The target is a DUF2507 domain-containing protein from Bacillaceae.

Target sequence: MSGEDNKEQTAGQYGYDLIRNDILRTILGGEHDRLLYWVGKKVARDNPLESVEELISFFQRAEWGQLQRLKEKRSEYIFELTGDWMGRKDRRCYQLEAGFLAETFEVWHEVTTAVTYTQKRNSTIFTVHFDRNDTVNVSD

Starting minibinder sequence: DEEEREELIEEFEEIAEEFRKLLREFLKLAERQDESAFEEFRTYLIEFIIALVGNPDISLESIIEALTEMIALLREYIERLERERRSQ

All structures and outcomes here are computed predictions, not experimental measurements.

What verdict would you give the binder swaps I49L and I63Q? Very unfavourable; predicted binding drops sharply. In the starting design, Ile49 on helix 2 sits against the target's Leu24, Leu28 and Val39, and Ile63 on helix 3 meets target Ile23. The variant cannot be placed reliably on the target and is dropped. Leucine's different branching may fit poorly, or polar glutamine may be unsuited to a greasy neighbour.

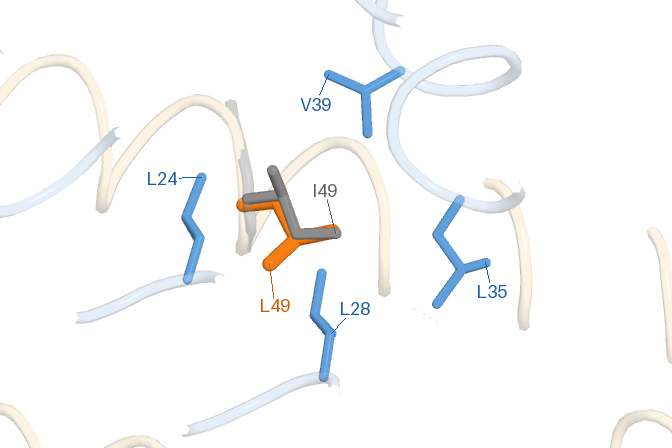
I49L, with the old side chain in gray, the new one in orange, and target Leu24, Leu28, Leu35 and Val39 in blue. Each close-up shows one of several predicted models, with close polar atoms joined by dashes; a bond that most other predictions lack is treated as absent in the text.

Would the A16S variant bind better or worse than the starting design? Neither; the prediction is about the same. Alanine and serine both rest against target Thr26 from helix 1, so there seems to be room for a small hydroxyl. The starting design stays.

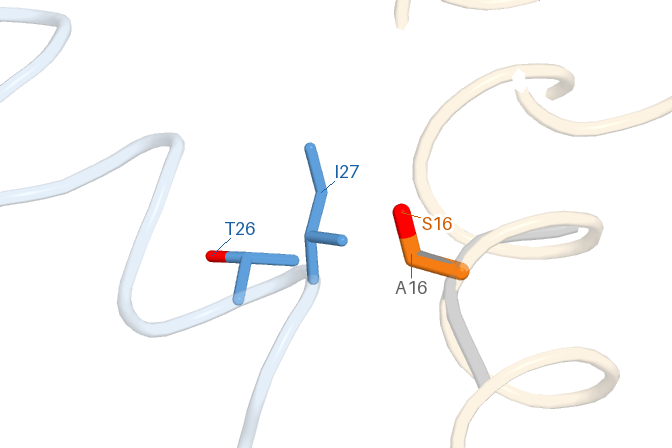
A16S beside target Thr26 and Ile27.

How does predicted affinity change with L74A? It rises, making this the best design so far. Neither leucine nor alanine at this helix 3 position keeps in contact with the target. Elsewhere, binder Leu23 now reaches target Glu31, and binder Val53 reaches target Leu96. The smaller side chain may let the helices settle differently.

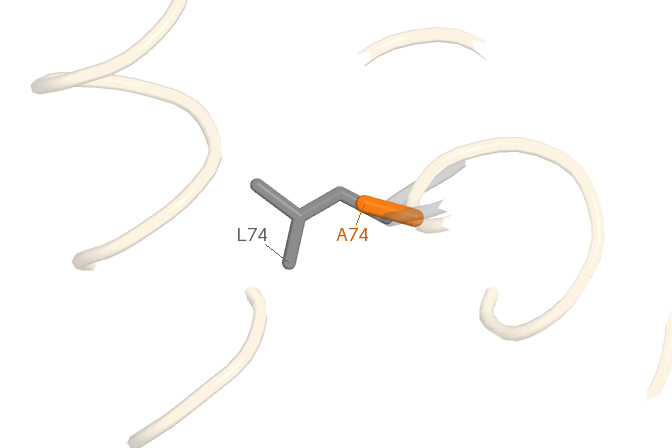
L74A, with no target residue near enough to draw.

How would you judge F19N with F48R? Very unfavourable; modelled binding falls steeply. These phenylalanines, on helices 1 and 2, both press against target Ile27. With an amide and a charge in their place, no trustworthy complex emerges, probably because Ile27 loses its nonpolar cover. Both rings stay.

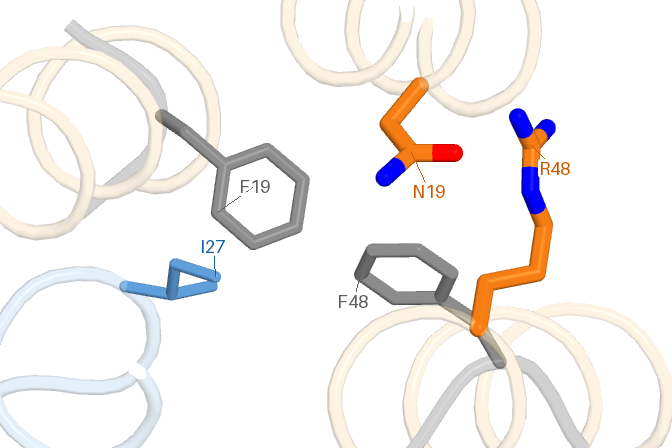
F19N and F48R around target Ile27, with the variant laid onto the earlier design's pose.

Would a variant with I49L and I50L bind better or worse than the best design so far? Far worse, by prediction. Binder Ile49 lies against target Leu24, Leu28 and Val39, and binder Ile50 against target Val39, Lys42 and Val43. The variant finds no dependable binding position and is discarded. Leucine is about as greasy as isoleucine, so shape probably matters at one or both sites.

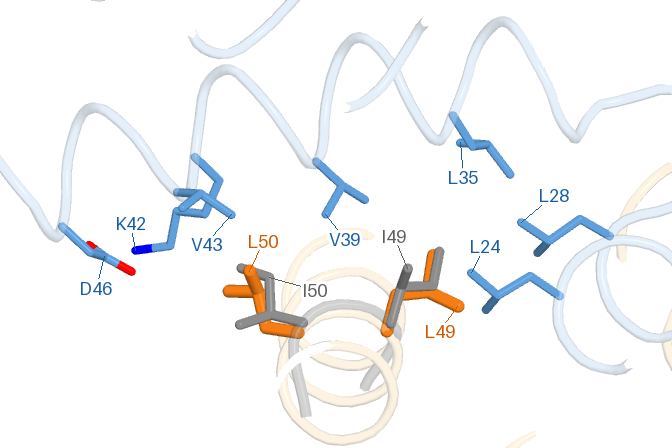
I49L and I50L among target Leu24, Leu28, Leu35, Val39, Lys42, Val43 and Asp46.

What does L45F do to predicted affinity? It falls a long way. Leu45 on the binder's helix 2 nestles against target Leu35, whereas phenylalanine leaves the binder's placement uncertain. A broad, rigid ring may be too bulky here, and leucine is kept.

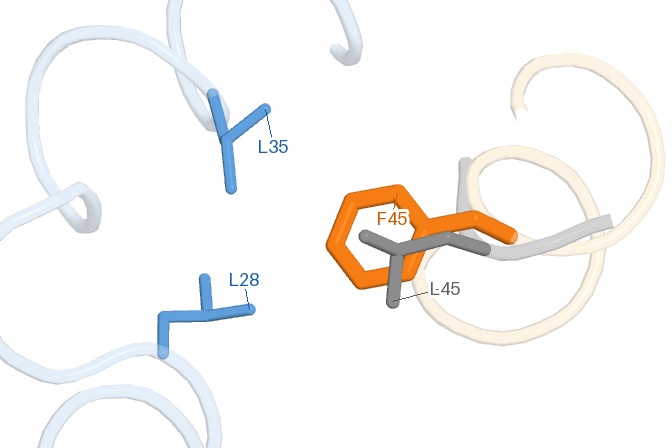
L45F near target Leu28 and Leu35.

What is your verdict on V53L with L67N? Very favourable; predicted binding climbs sharply, and both swaps are carried forward. Binder Val53 touched target Tyr16 and Leu96, while the longer leucine meets Tyr16, Arg20 and Leu24, perhaps filling that patch more fully. On helix 3, Asn67 keeps the contact that leucine made with target Ile27, which binder Ala16 now reaches too. Since the swaps come together, neither can take sole credit.

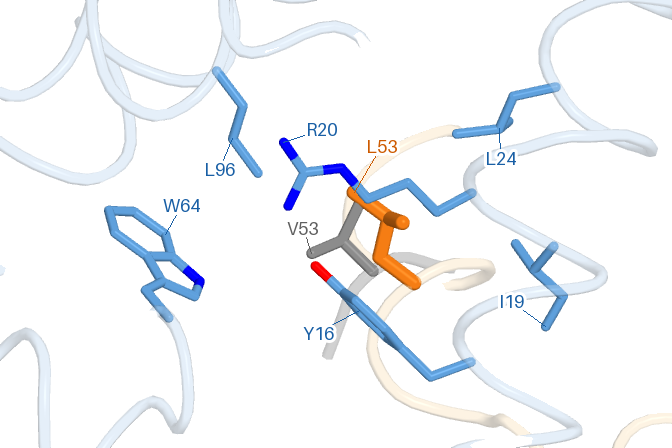
V53L among target Tyr16, Ile19, Arg20, Leu24, Trp64 and Leu96.

Would A16S with K28E bind better or worse than this new best design? Worse, in the model, so neither is kept. Binder Ala16 touched target Thr26 and Ile27, but serine retains only Thr26. Binder Leu23 also parts from target Leu28, and binder Asn67 from target Ile27. Binder position 28 has no lasting target contact in either form, though its charge reversal could act indirectly.

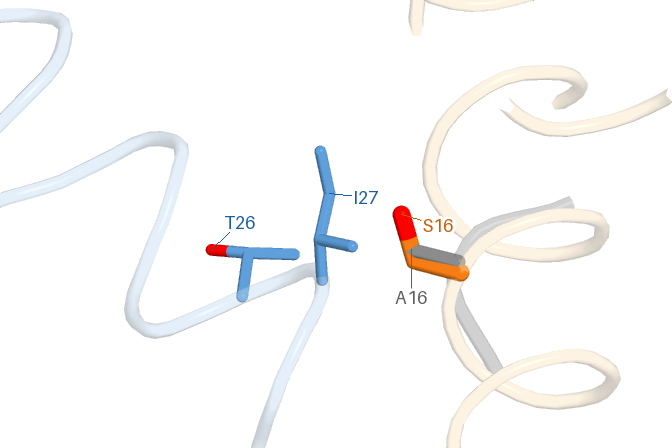
A16S next to target Thr26 and Ile27.

Where does predicted affinity go with I64V and S87A? Far down, and the variant is set aside. Neither helix 3 position holds on to the target before or after, so the contacts do not explain the loss.

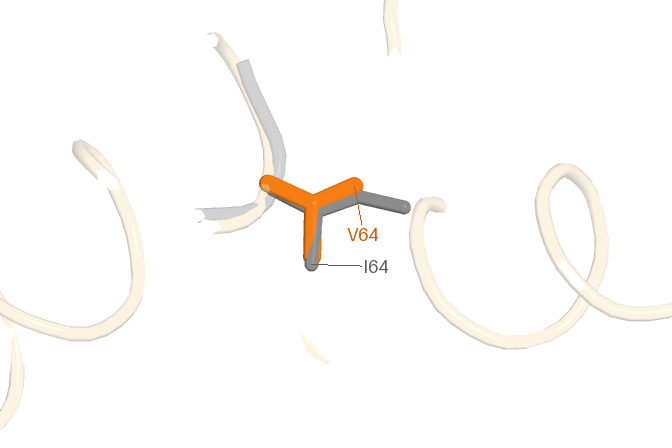
I64V, with no target residue close enough to show.

How would you rate E31K with L53V? Very unfavourable; computed binding drops steeply, and both are rejected. Valine at binder position 53 still meets target Tyr16 and Leu24 but no longer reaches Arg20. Binder Glu31 grazed target Arg34, while lysine makes no sustained contact. The result fits a preference for leucine's longer reach, although E31K may share the blame.

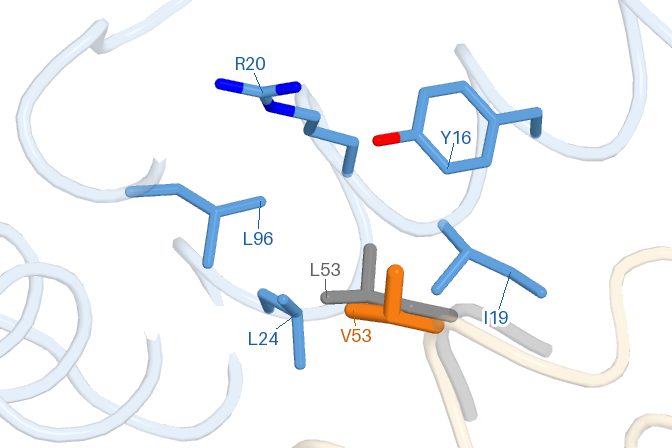
L53V among target Tyr16, Ile19, Arg20, Leu24 and Leu96.

Would I15L, S36R and R42I together bind better or worse than the best design so far? Worse, as predicted, and the variant is dropped. Binder positions 15 and 36 stay off the interface, and position 42 leans on target Trp38 as either arginine or isoleucine. Binder Asn67 loses its hold on target Ile27, but that cannot be traced to any one swap.

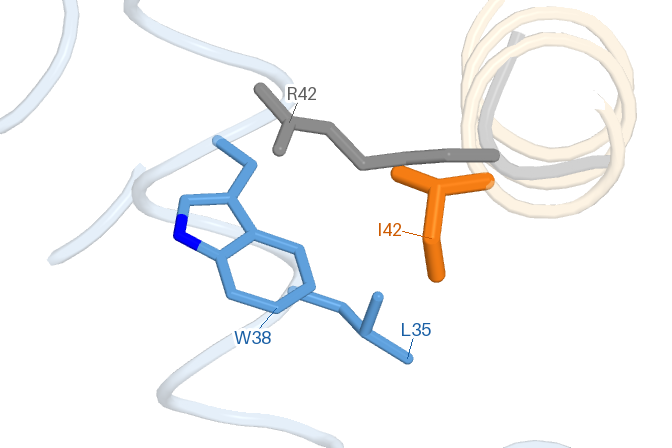
R42I beside target Leu35 and Trp38.

What happens to predicted affinity with A16S and L45V? It falls, so neither is adopted. Binder Val45 still meets target Leu35, though the shorter side chain may fit less snugly. Binder Ser16 keeps target Thr26, but both it and binder Asn67 slip away from target Ile27, which may also contribute.

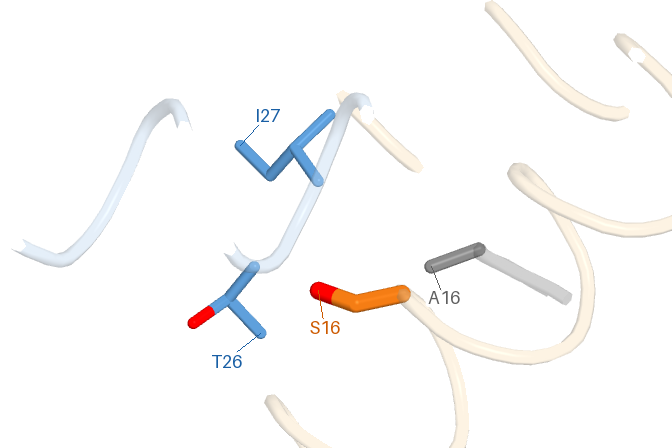
A16S with target Thr26 and Ile27.

What verdict do R20L and L53Q earn? Very unfavourable; expected binding plunges, with no convincing arrangement of the complex. Binder Arg20 had hydrogen-bonded to the backbone of target Thr26 and lain along Ile27, Leu28 and Gly29. A leucine side chain cannot make that bond, and glutamine puts a polar group where binder Leu53 met target Tyr16, Arg20 and Leu24. Either could be responsible, and neither is kept.

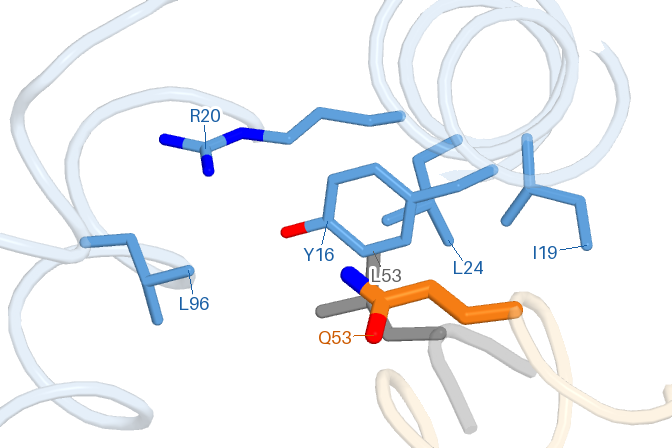
L53Q near target Tyr16, Ile19, Arg20, Leu24 and Leu96, with the variant laid onto the earlier design's pose.

Would A16L with L23F bind better or worse than the best design so far? The prediction is far worse. Binder Ala16 sat against target Thr26 and Ile27, and binder Leu23 against target Leu28 and Glu31. Both swaps add bulk to helix 1 and may crowd these contacts. The variant has no reliable fit and is discarded.

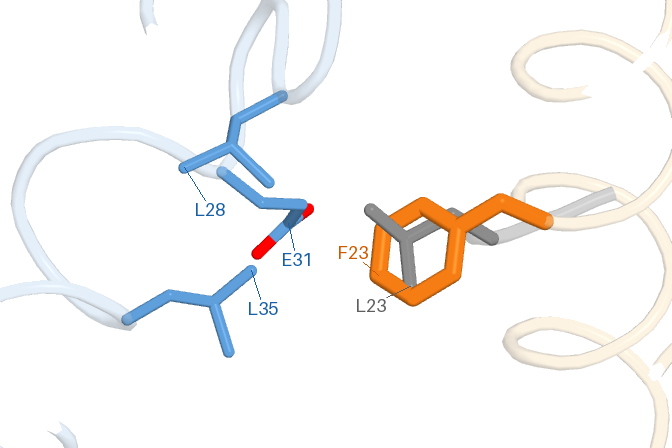
L23F near target Leu28, Glu31 and Leu35.

How does predicted affinity respond to A16S, E31R and R42I? It rises, and all three are carried forward. Binder Ser16 keeps target Thr26 but gives up Ile27, and binder Ile42 rests on target Trp38 as arginine did. Where binder Glu31 brushed target Arg34, arginine now brings a like charge close, which would normally repel. Binder Leu23 also loses target Leu28. These contacts do not account for the gain, and since A16S and R42I each appeared in poorer variants, the combination may matter.

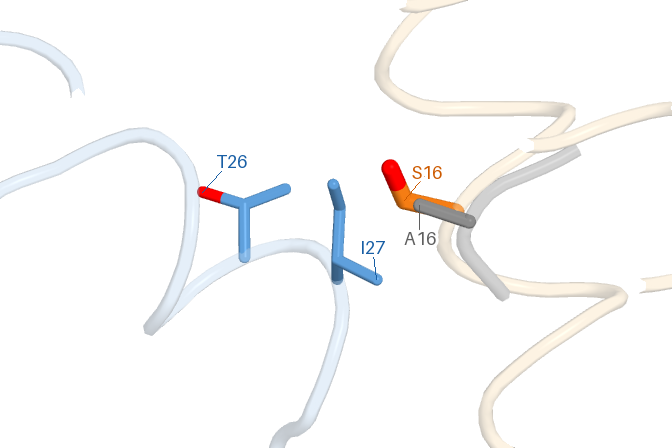
A16S alongside target Thr26 and Ile27.

What would you make of E47D with I58Q? Neutral; predicted binding is flat, and the pair is not adopted. Before and after, binder position 47 only skims target Lys42, and position 58, in a binder loop, only skims target Ile19. Such marginal contacts may tolerate change. Binder Ser16 regains target Ile27 without evident benefit.

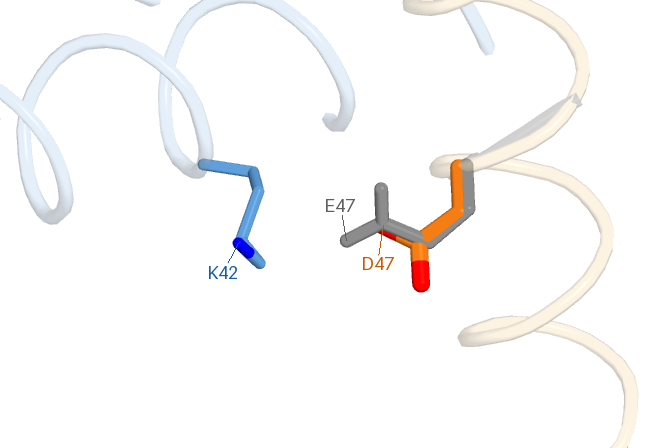
E47D near target Lys42.

Would E47D alone bind better or worse than the best design so far? Neither; it is modelled as about the same. Aspartate preserves the negative charge and the glancing contact with target Lys42, so the acid's length seems to matter little. Glutamate stays.

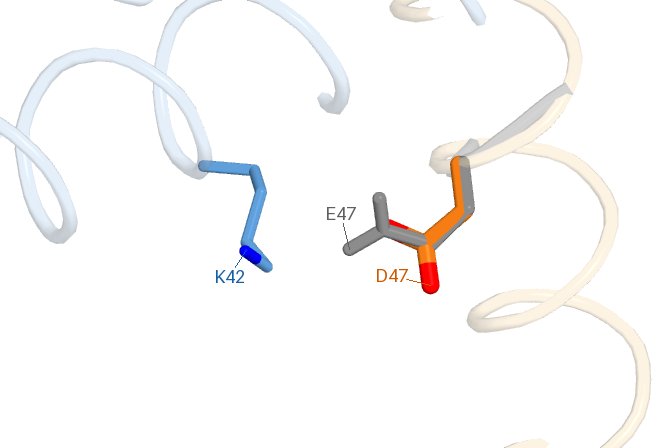
E47D beside target Lys42.

What change in predicted affinity follows I9V, E10K and N67L? It falls, and the variant is dropped. Binder positions 9 and 10 remain clear of the target. Leu67 settles against target Ile27, which asparagine only grazed, and binder Leu53 gains target Leu96, but binder Phe48 loses target Ile27. Leucine may displace that ring, though the helix 1 swaps could also contribute.

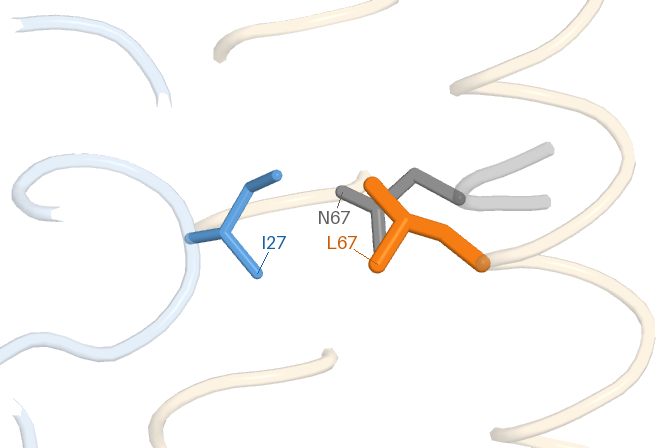
N67L beside target Ile27.

The best design overall carries A16S, E31R, R42I, V53L, L67N and L74A. It is predicted to bind far better than the start, with a confidently modelled interface.

Final sequence: DEEEREELIEEFEEISEEFRKLLREFLKLARRQDESAFEEFITYLIEFIIALLGNPDISLESIIEANTEMIALAREYIERLERERRSQ

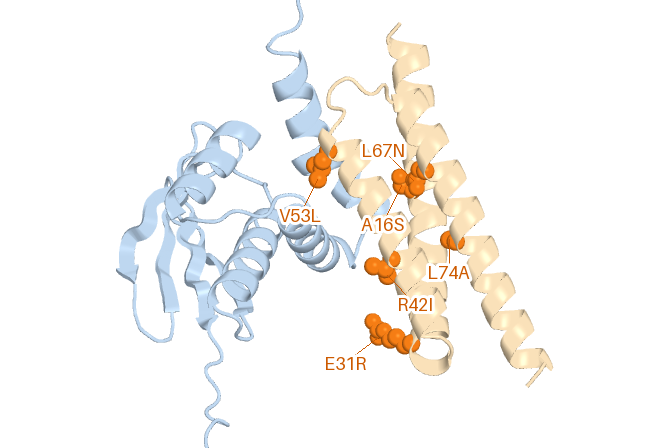
The final complex, with the target in pale blue, the binder in pale orange, and side chains that differ from the start as orange spheres.

Against this target, the predictions favour a closely fitted, mostly nonpolar face. Binder Phe12, Phe19 and Phe48 surround target Ile27, Phe12 and Ile63 cover target Ile23, and binder Arg20 supplies a hydrogen bond to the backbone of target Thr26. Helix 2 contributes aliphatic side chains: Leu45 for target Leu35, Ile46, Ile49 and Ile50 for the patch around target Val39, and leucine, apparently in preference to valine, at 53 for target Tyr16, Arg20 and Leu24.

The favoured designs also have a small residue at binder position 16 and alanine at 74, away from the interface. They accommodate asparagine at 67, and arginine at 31 together with isoleucine at 42, while positions 47 and 58 look tolerant. The predictions argue against a ring at 45 and, on the less certain evidence of combined swaps, against polar replacements at 19, 48, 53 or 63, added bulk at 16 or 23, leucine at 49 or 50, and the loss of binder Arg20.